The starting design was a 120-residue nanobody modelled against MoaE, a molybdenum cofactor biosynthesis protein from Enterococcus. It sat across a largely helical face, with its three binding loops, CDR1, CDR2 and CDR3, all in contact.

Target sequence: MANIRLQKEPIDIATESDRLRSPFVGGIVTFSGTVREWTGDQQTAAIDYTAYEGMAQKEMQRLVEEIQTKQLSITLIHRIGRLQPMETAVFIGVAAPHRQAAFVACEYIIDRLKERVPIWKKEIAPNLAQEDI

Starting nanobody: QVQLQESGGGLVQAGGSLRLSCAASGSLSFILREGWYRQAPGKQRELVAAIILMVLPEYANSVKGRFTISRDNAANTVYLQMNSLKPEDTAVYYCNVKPTSGSTPGQDYWGQGTQVTVSS

All structures and binding outcomes here were calculated, and none was measured. Numbering runs sequentially along each chain, without an antibody scheme.

The nanobody's CDR2 laid Ile52, Leu53, Val55 and Leu56 against the target's Ile67 to Leu72 stretch and the helix around Ala101. In CDR1, Phe30 and Leu32 rested on target Tyr108, while CDR3 reached target Glu66, Glu115 and Arg116.

The first step changed the binder's Leu56, which lay against target Gln71, Leu72 and Ala101, to Asn. The variant was a poorer predicted binder. It had no reliable pose, perhaps because a polar amide covers that mostly hydrophobic patch badly.

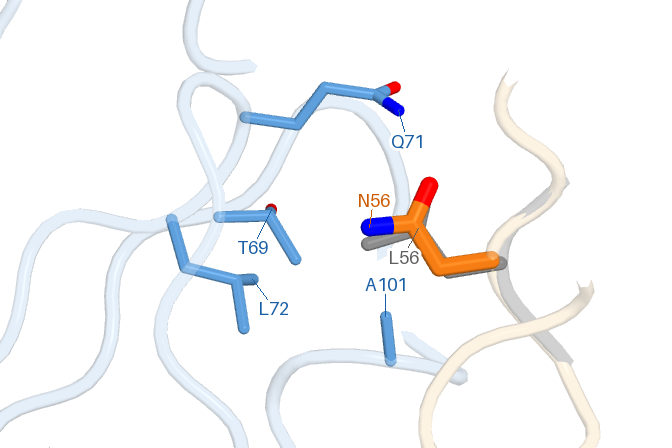
Leu56 to Asn on the earlier pose, near target Gln71, Leu72 and Ala101, with the old side chain gray, the new one orange and target residues blue. In every panel, a dashed line is a polar contact in that particular model; the text follows the consensus of the predictions, so the two can differ.

Four substitutions followed together: Arg33 to Tyr, Val55 to Pro, Thr104 to Leu and Pro105 to Thr. Val55 had touched target Gln100 and Ala101, and Pro105 target Glu66, while the other two only grazed the surface. By the score, this combination was inferior. It could not be placed with confidence, and no single substitution could be blamed.

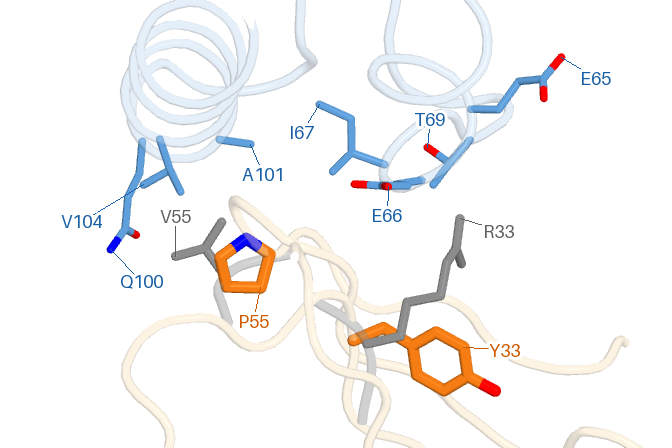
Val55 to Pro and Arg33 to Tyr on the earlier pose, near target Glu66, Thr69, Gln100 and Ala101.

Next, Leu53, nestled among target Ile67, Val104 and Ala105, became Tyr. That made a poorer predicted binder, with an uncertain pose. The ring and its hydroxyl may have been too bulky or polar for this site.

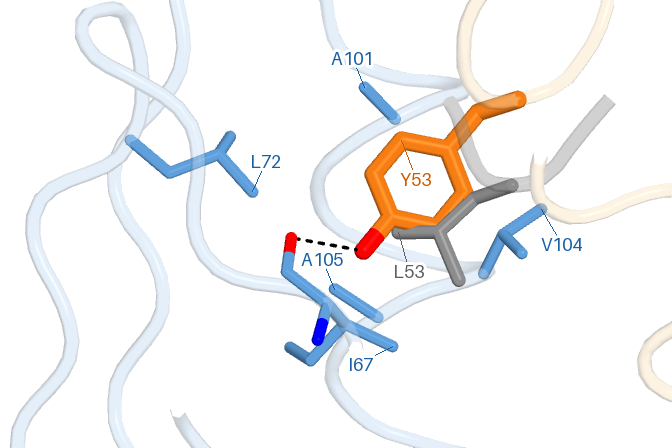
Leu53 to Tyr, near target Ile67, Val104 and Ala105.

Glu58, at the end of CDR2, only brushed target Thr69 and Gln71. Changing it to Thr gave a design inferior by the score. No dependable pose emerged, which such faint contacts did not explain.

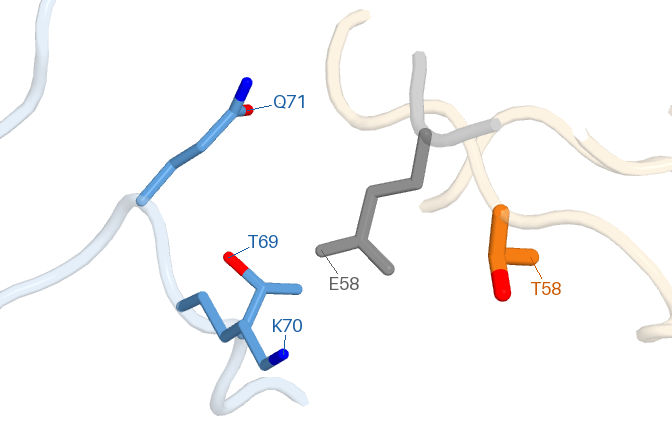
Glu58 to Thr, near target Thr69, Lys70 and Gln71.

In CDR3, Gly102 hardly reached target Arg112 and Glu115, and the next step changed it to Arg. The result was a better predicted binder and became the best design so far. The arginine formed a salt bridge with target Asp111, and binder Leu32 gained contact with Glu66. A long, positive side chain probably reached acidic groups that glycine could not.

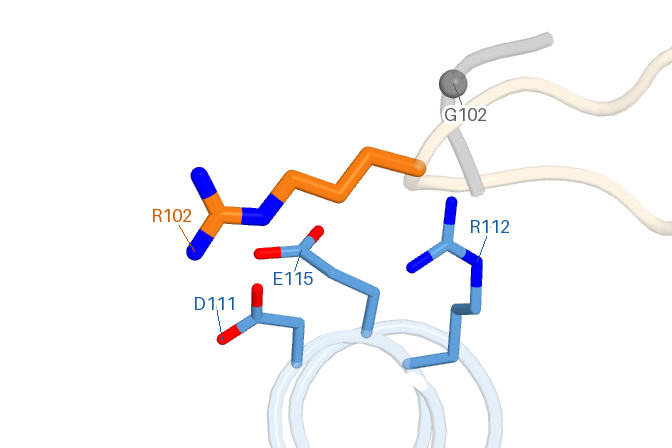
Gly102 to Arg, near target Asp111, Arg112 and Glu115.

On that background came Pro57 to Arg, Arg102 to Leu, Ser103 to Thr and Pro105 to His. Pro57's backbone had hydrogen-bonded to target Gln71, Arg102 had paired with Asp111, and the other two made glancing contacts. The set was inferior by the score. Its pose was unresolved, and the loss of Arg102's charge was only one possible cause.

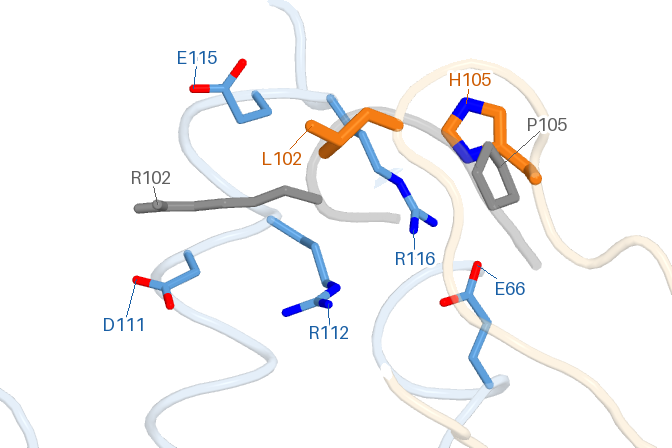
Arg102 to Leu and Pro105 to His on the earlier pose, near target Glu66, Asp111 and Glu115.

Gly106, a CDR3 residue with no lasting target contact, was then changed to Ala. A poorer predicted binder resulted. Alanine made no steady contact either, so the interface offered no explanation.

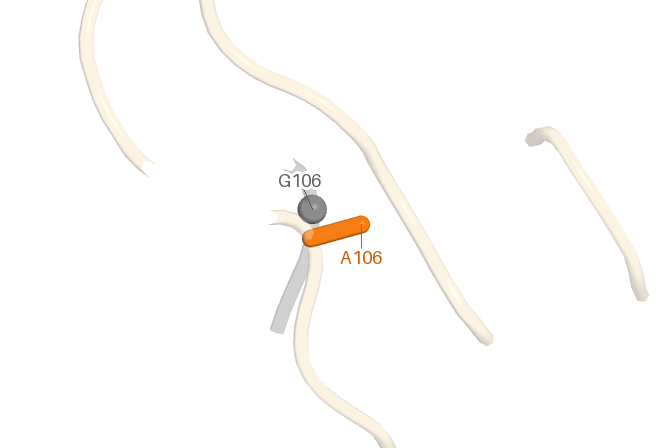
Gly106 to Ala, with no target residue close enough to draw.

Another step changed Leu53 to Thr. By now the leucine touched target Tyr108 as well as Ile67, Val104 and Ala105. This variant was far inferior by the score and lacked a trustworthy pose. Together with the tyrosine result, that suggested a site suited to a medium-sized, fully nonpolar side chain.

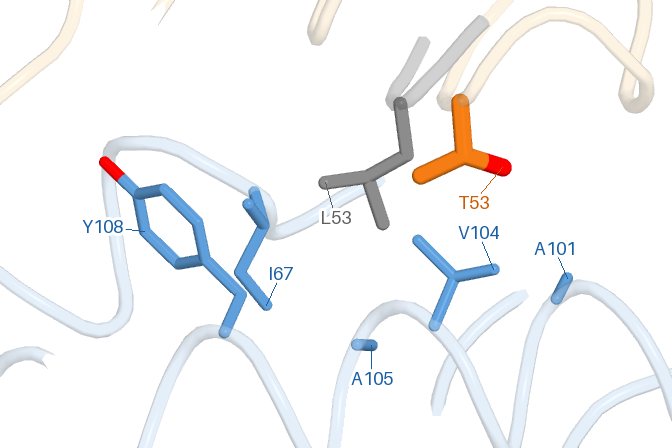
Leu53 to Thr, near target Ile67, Val104, Ala105 and Tyr108.

The next step combined Phe30 to Arg, Leu32 to Pro, Glu58 to Asp and Gly106 to Ala. Phe30 had leaned on target Tyr108, Leu32 on Glu66 and Tyr108, and Glu58 on Thr69, while Gly106 had no steady partner. This was a far better predicted binder, and all four were carried forward.

Arg30 now lay against target Val104, Pro32 kept the leucine's partners, and Asp58 hydrogen-bonded to Thr69. Binder Lys98 also reached Glu66, and binder Thr100 hydrogen-bonded to Tyr108. Proline may have stiffened CDR1, and the shorter acid may have fitted Thr69 more neatly, but the credit could not be divided. Ala106, unfavorable alone earlier, still had no steady contact.

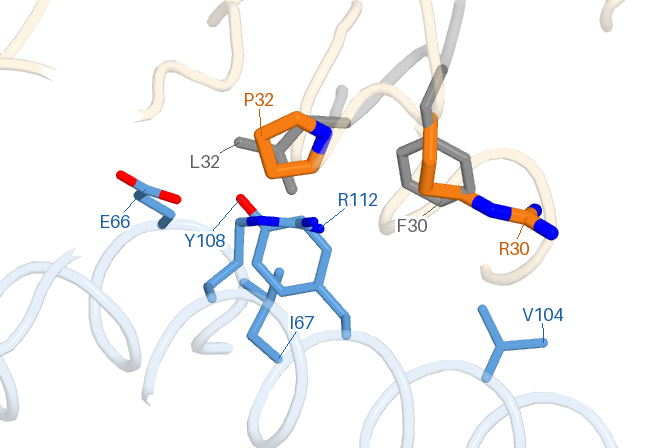
Leu32 to Pro and Phe30 to Arg, near target Glu66, Val104 and Tyr108.

Leu56, still against target Gln71, Leu72 and Ala101, was next changed to His. The score rated this far inferior to the best design so far. Histidine touched Thr69 and hydrogen-bonded to Gln71, but it left Leu72 and Ala101. The pose shifted, and binder Leu53 lost Ala105. One new hydrogen bond apparently could not replace the hydrophobic packing.

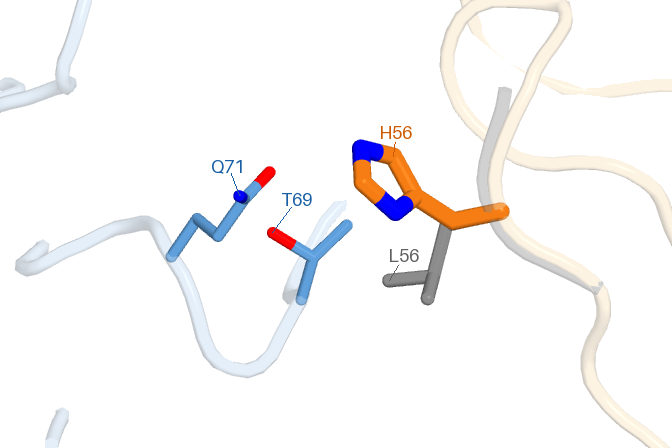
Leu56 to His, with the old binder laid onto the new pose, near target Thr69 and Gln71.

Then came Leu56 to Phe, Asp58 to Ser, Thr100 to Ser and Arg102 to Ile. Leu56 had occupied its usual patch, Asp58 and Thr100 had hydrogen-bonded to target Thr69 and Tyr108 respectively, and Arg102 now rested on Glu115. Together they made a far poorer predicted binder. Phenylalanine kept Leu72 and Ala101, but both hydrogen bonds went, as did Pro57's bond to Gln71 and Val55's contact with Ala101. Ile102 scarcely touched the target. These losses probably outweighed a new salt bridge from binder Arg30 to Asp111.

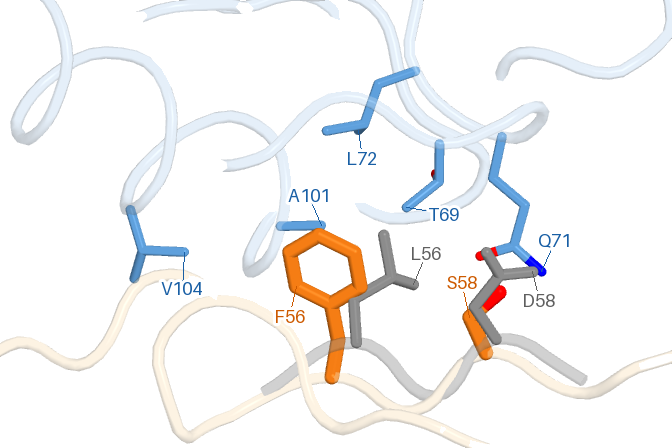
Leu56 to Phe and Asp58 to Ser, near target Thr69, Gln71, Leu72 and Ala101.

Thr100 to Ser was then made alone, at a residue that had both packed against and hydrogen-bonded to target Tyr108. It was superior by the score and was kept. Serine hydrogen-bonded to target Arg112 instead, and binder Arg30 bridged to Asp111, although it also came close to the like charge of Arg112. Dropping a methyl group may have allowed this rearrangement.

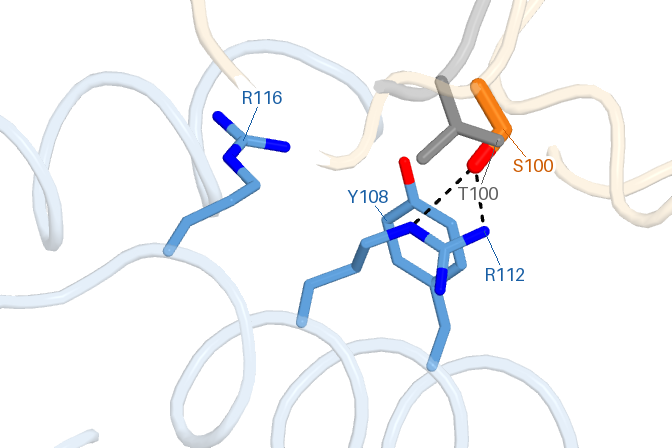
Thr100 to Ser, near target Tyr108, Arg112 and Arg116.

In CDR1, Arg33 hydrogen-bonded to the backbone of target Gln68. Changing it to Leu produced a far poorer predicted binder. Leucine only skimmed Glu66, the pose moved, and binder Pro32, Lys98 and Arg102 each lost a contact. The arginine's bond, which a leucine side chain cannot make, seemed to hold the nanobody in register.

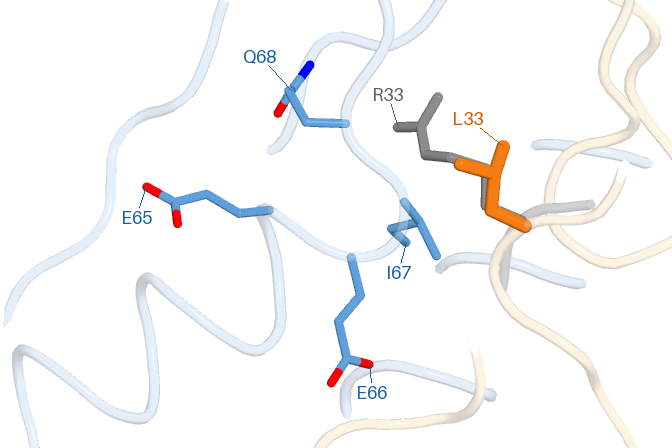
Arg33 to Leu, near target Glu66, Ile67 and Gln68.

Ile52, which pressed on target Ile67 and Thr69, was changed to Met. By the score, the variant was far inferior. Methionine kept only Thr69, and the hydrogen bonds from binder Arg33 and Asp58 disappeared. The compact, branched isoleucine probably supported those neighbors better than a flexible chain did.

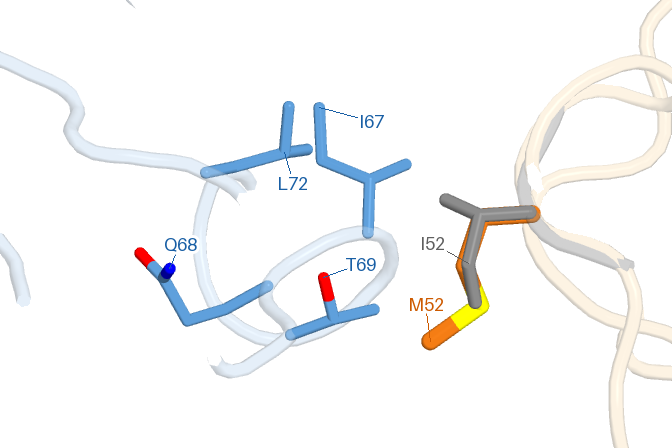
Ile52 to Met, near target Ile67, Gln68 and Thr69.

Ser100, hydrogen-bonded to target Arg112, then became Gly. This was about as good a predicted binder, and serine stayed. Glycine bonded to Arg112 through its backbone, suggesting that small size mattered more than the hydroxyl.

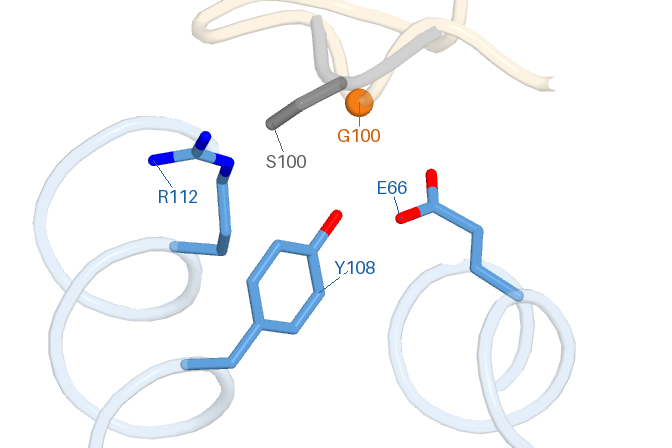
Ser100 to Gly, near target Glu66, Tyr108 and Arg112.

A further step joined Arg30 to Leu, Leu56 to Val, Asp58 to Ser and Ser100 to Tyr. Arg30 had engaged target Tyr108 and Asp111, Leu56 its patch at Leu72, Asp58 Thr69, and Ser100 Arg112. The design was a far poorer predicted binder. It had no credible pose, plausibly because several polar links and the leucine's packing were disturbed at once.

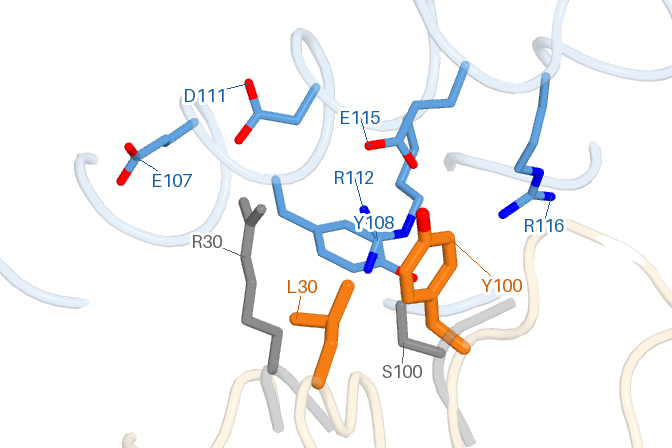
Arg30 to Leu and Ser100 to Tyr on the earlier pose, near target Tyr108, Asp111 and Arg112.

The binder's Thr104, in faint contact with target Glu59 and Arg116, was changed to Ser. The variant was level by the score, and threonine was retained. Serine merely grazed Glu59 and Arg62, as might be expected at the rim of an interface.

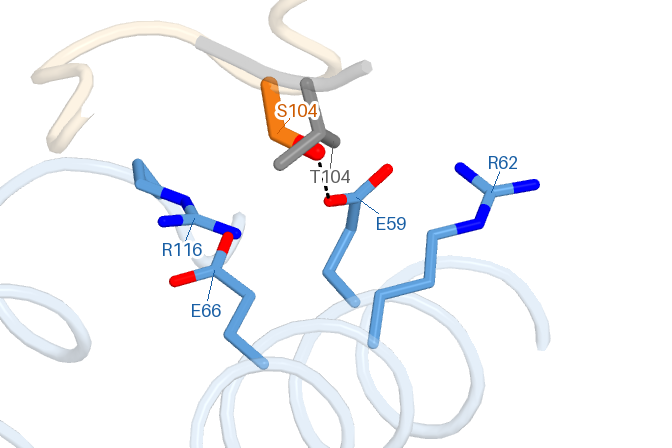
Thr104 to Ser, near target Glu59, Arg62 and Arg116.

The best design overall therefore carried Arg30, Pro32, Asp58, Ser100, Arg102 and Ala106. It was a far better predicted binder than the start, with a confidently modelled interface.

Final nanobody: QVQLQESGGGLVQAGGSLRLSCAASGSLSRIPREGWYRQAPGKQRELVAAIILMVLPDYANSVKGRFTISRDNAANTVYLQMNSLKPEDTAVYYCNVKPSSRSTPAQDYWGQGTQVTVSS

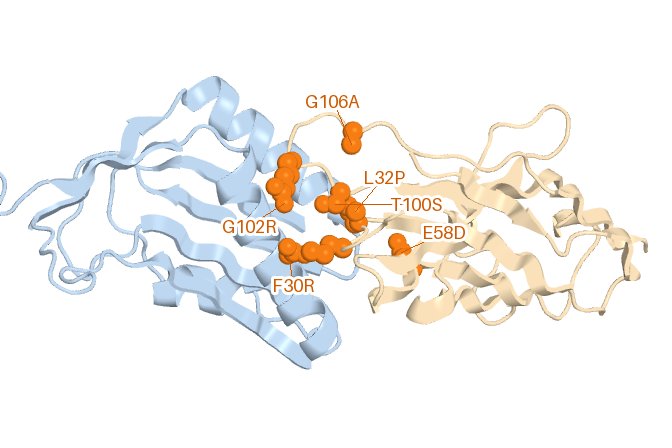
The whole final complex, with the target pale blue, the binder pale orange and side chains that differ from the start as orange spheres.

For this target, the predictions favored a hydrophobic CDR2 core, with binder Ile52, Leu53, Val55 and Leu56 covering target Ile67, Leu72, Ala101, Val104 and Ala105. Around it they favored polar links, from binder Arg33 to the Gln68 backbone, the Pro57 backbone to Gln71, and Asp58 to Thr69. Along the target's charged helix, they favored Arg102 near Asp111 and Glu115, and Ser or Gly at binder position 100 facing Arg112. Arg30 and Pro32 sat on target Tyr108, though their support came from combined substitutions, as did Asp58's. The changes to avoid, by these predictions, were polar or oversized replacements for Leu53, polar ones for Leu56, a flexible chain in place of Ile52, and a hydrophobic residue in place of Arg33.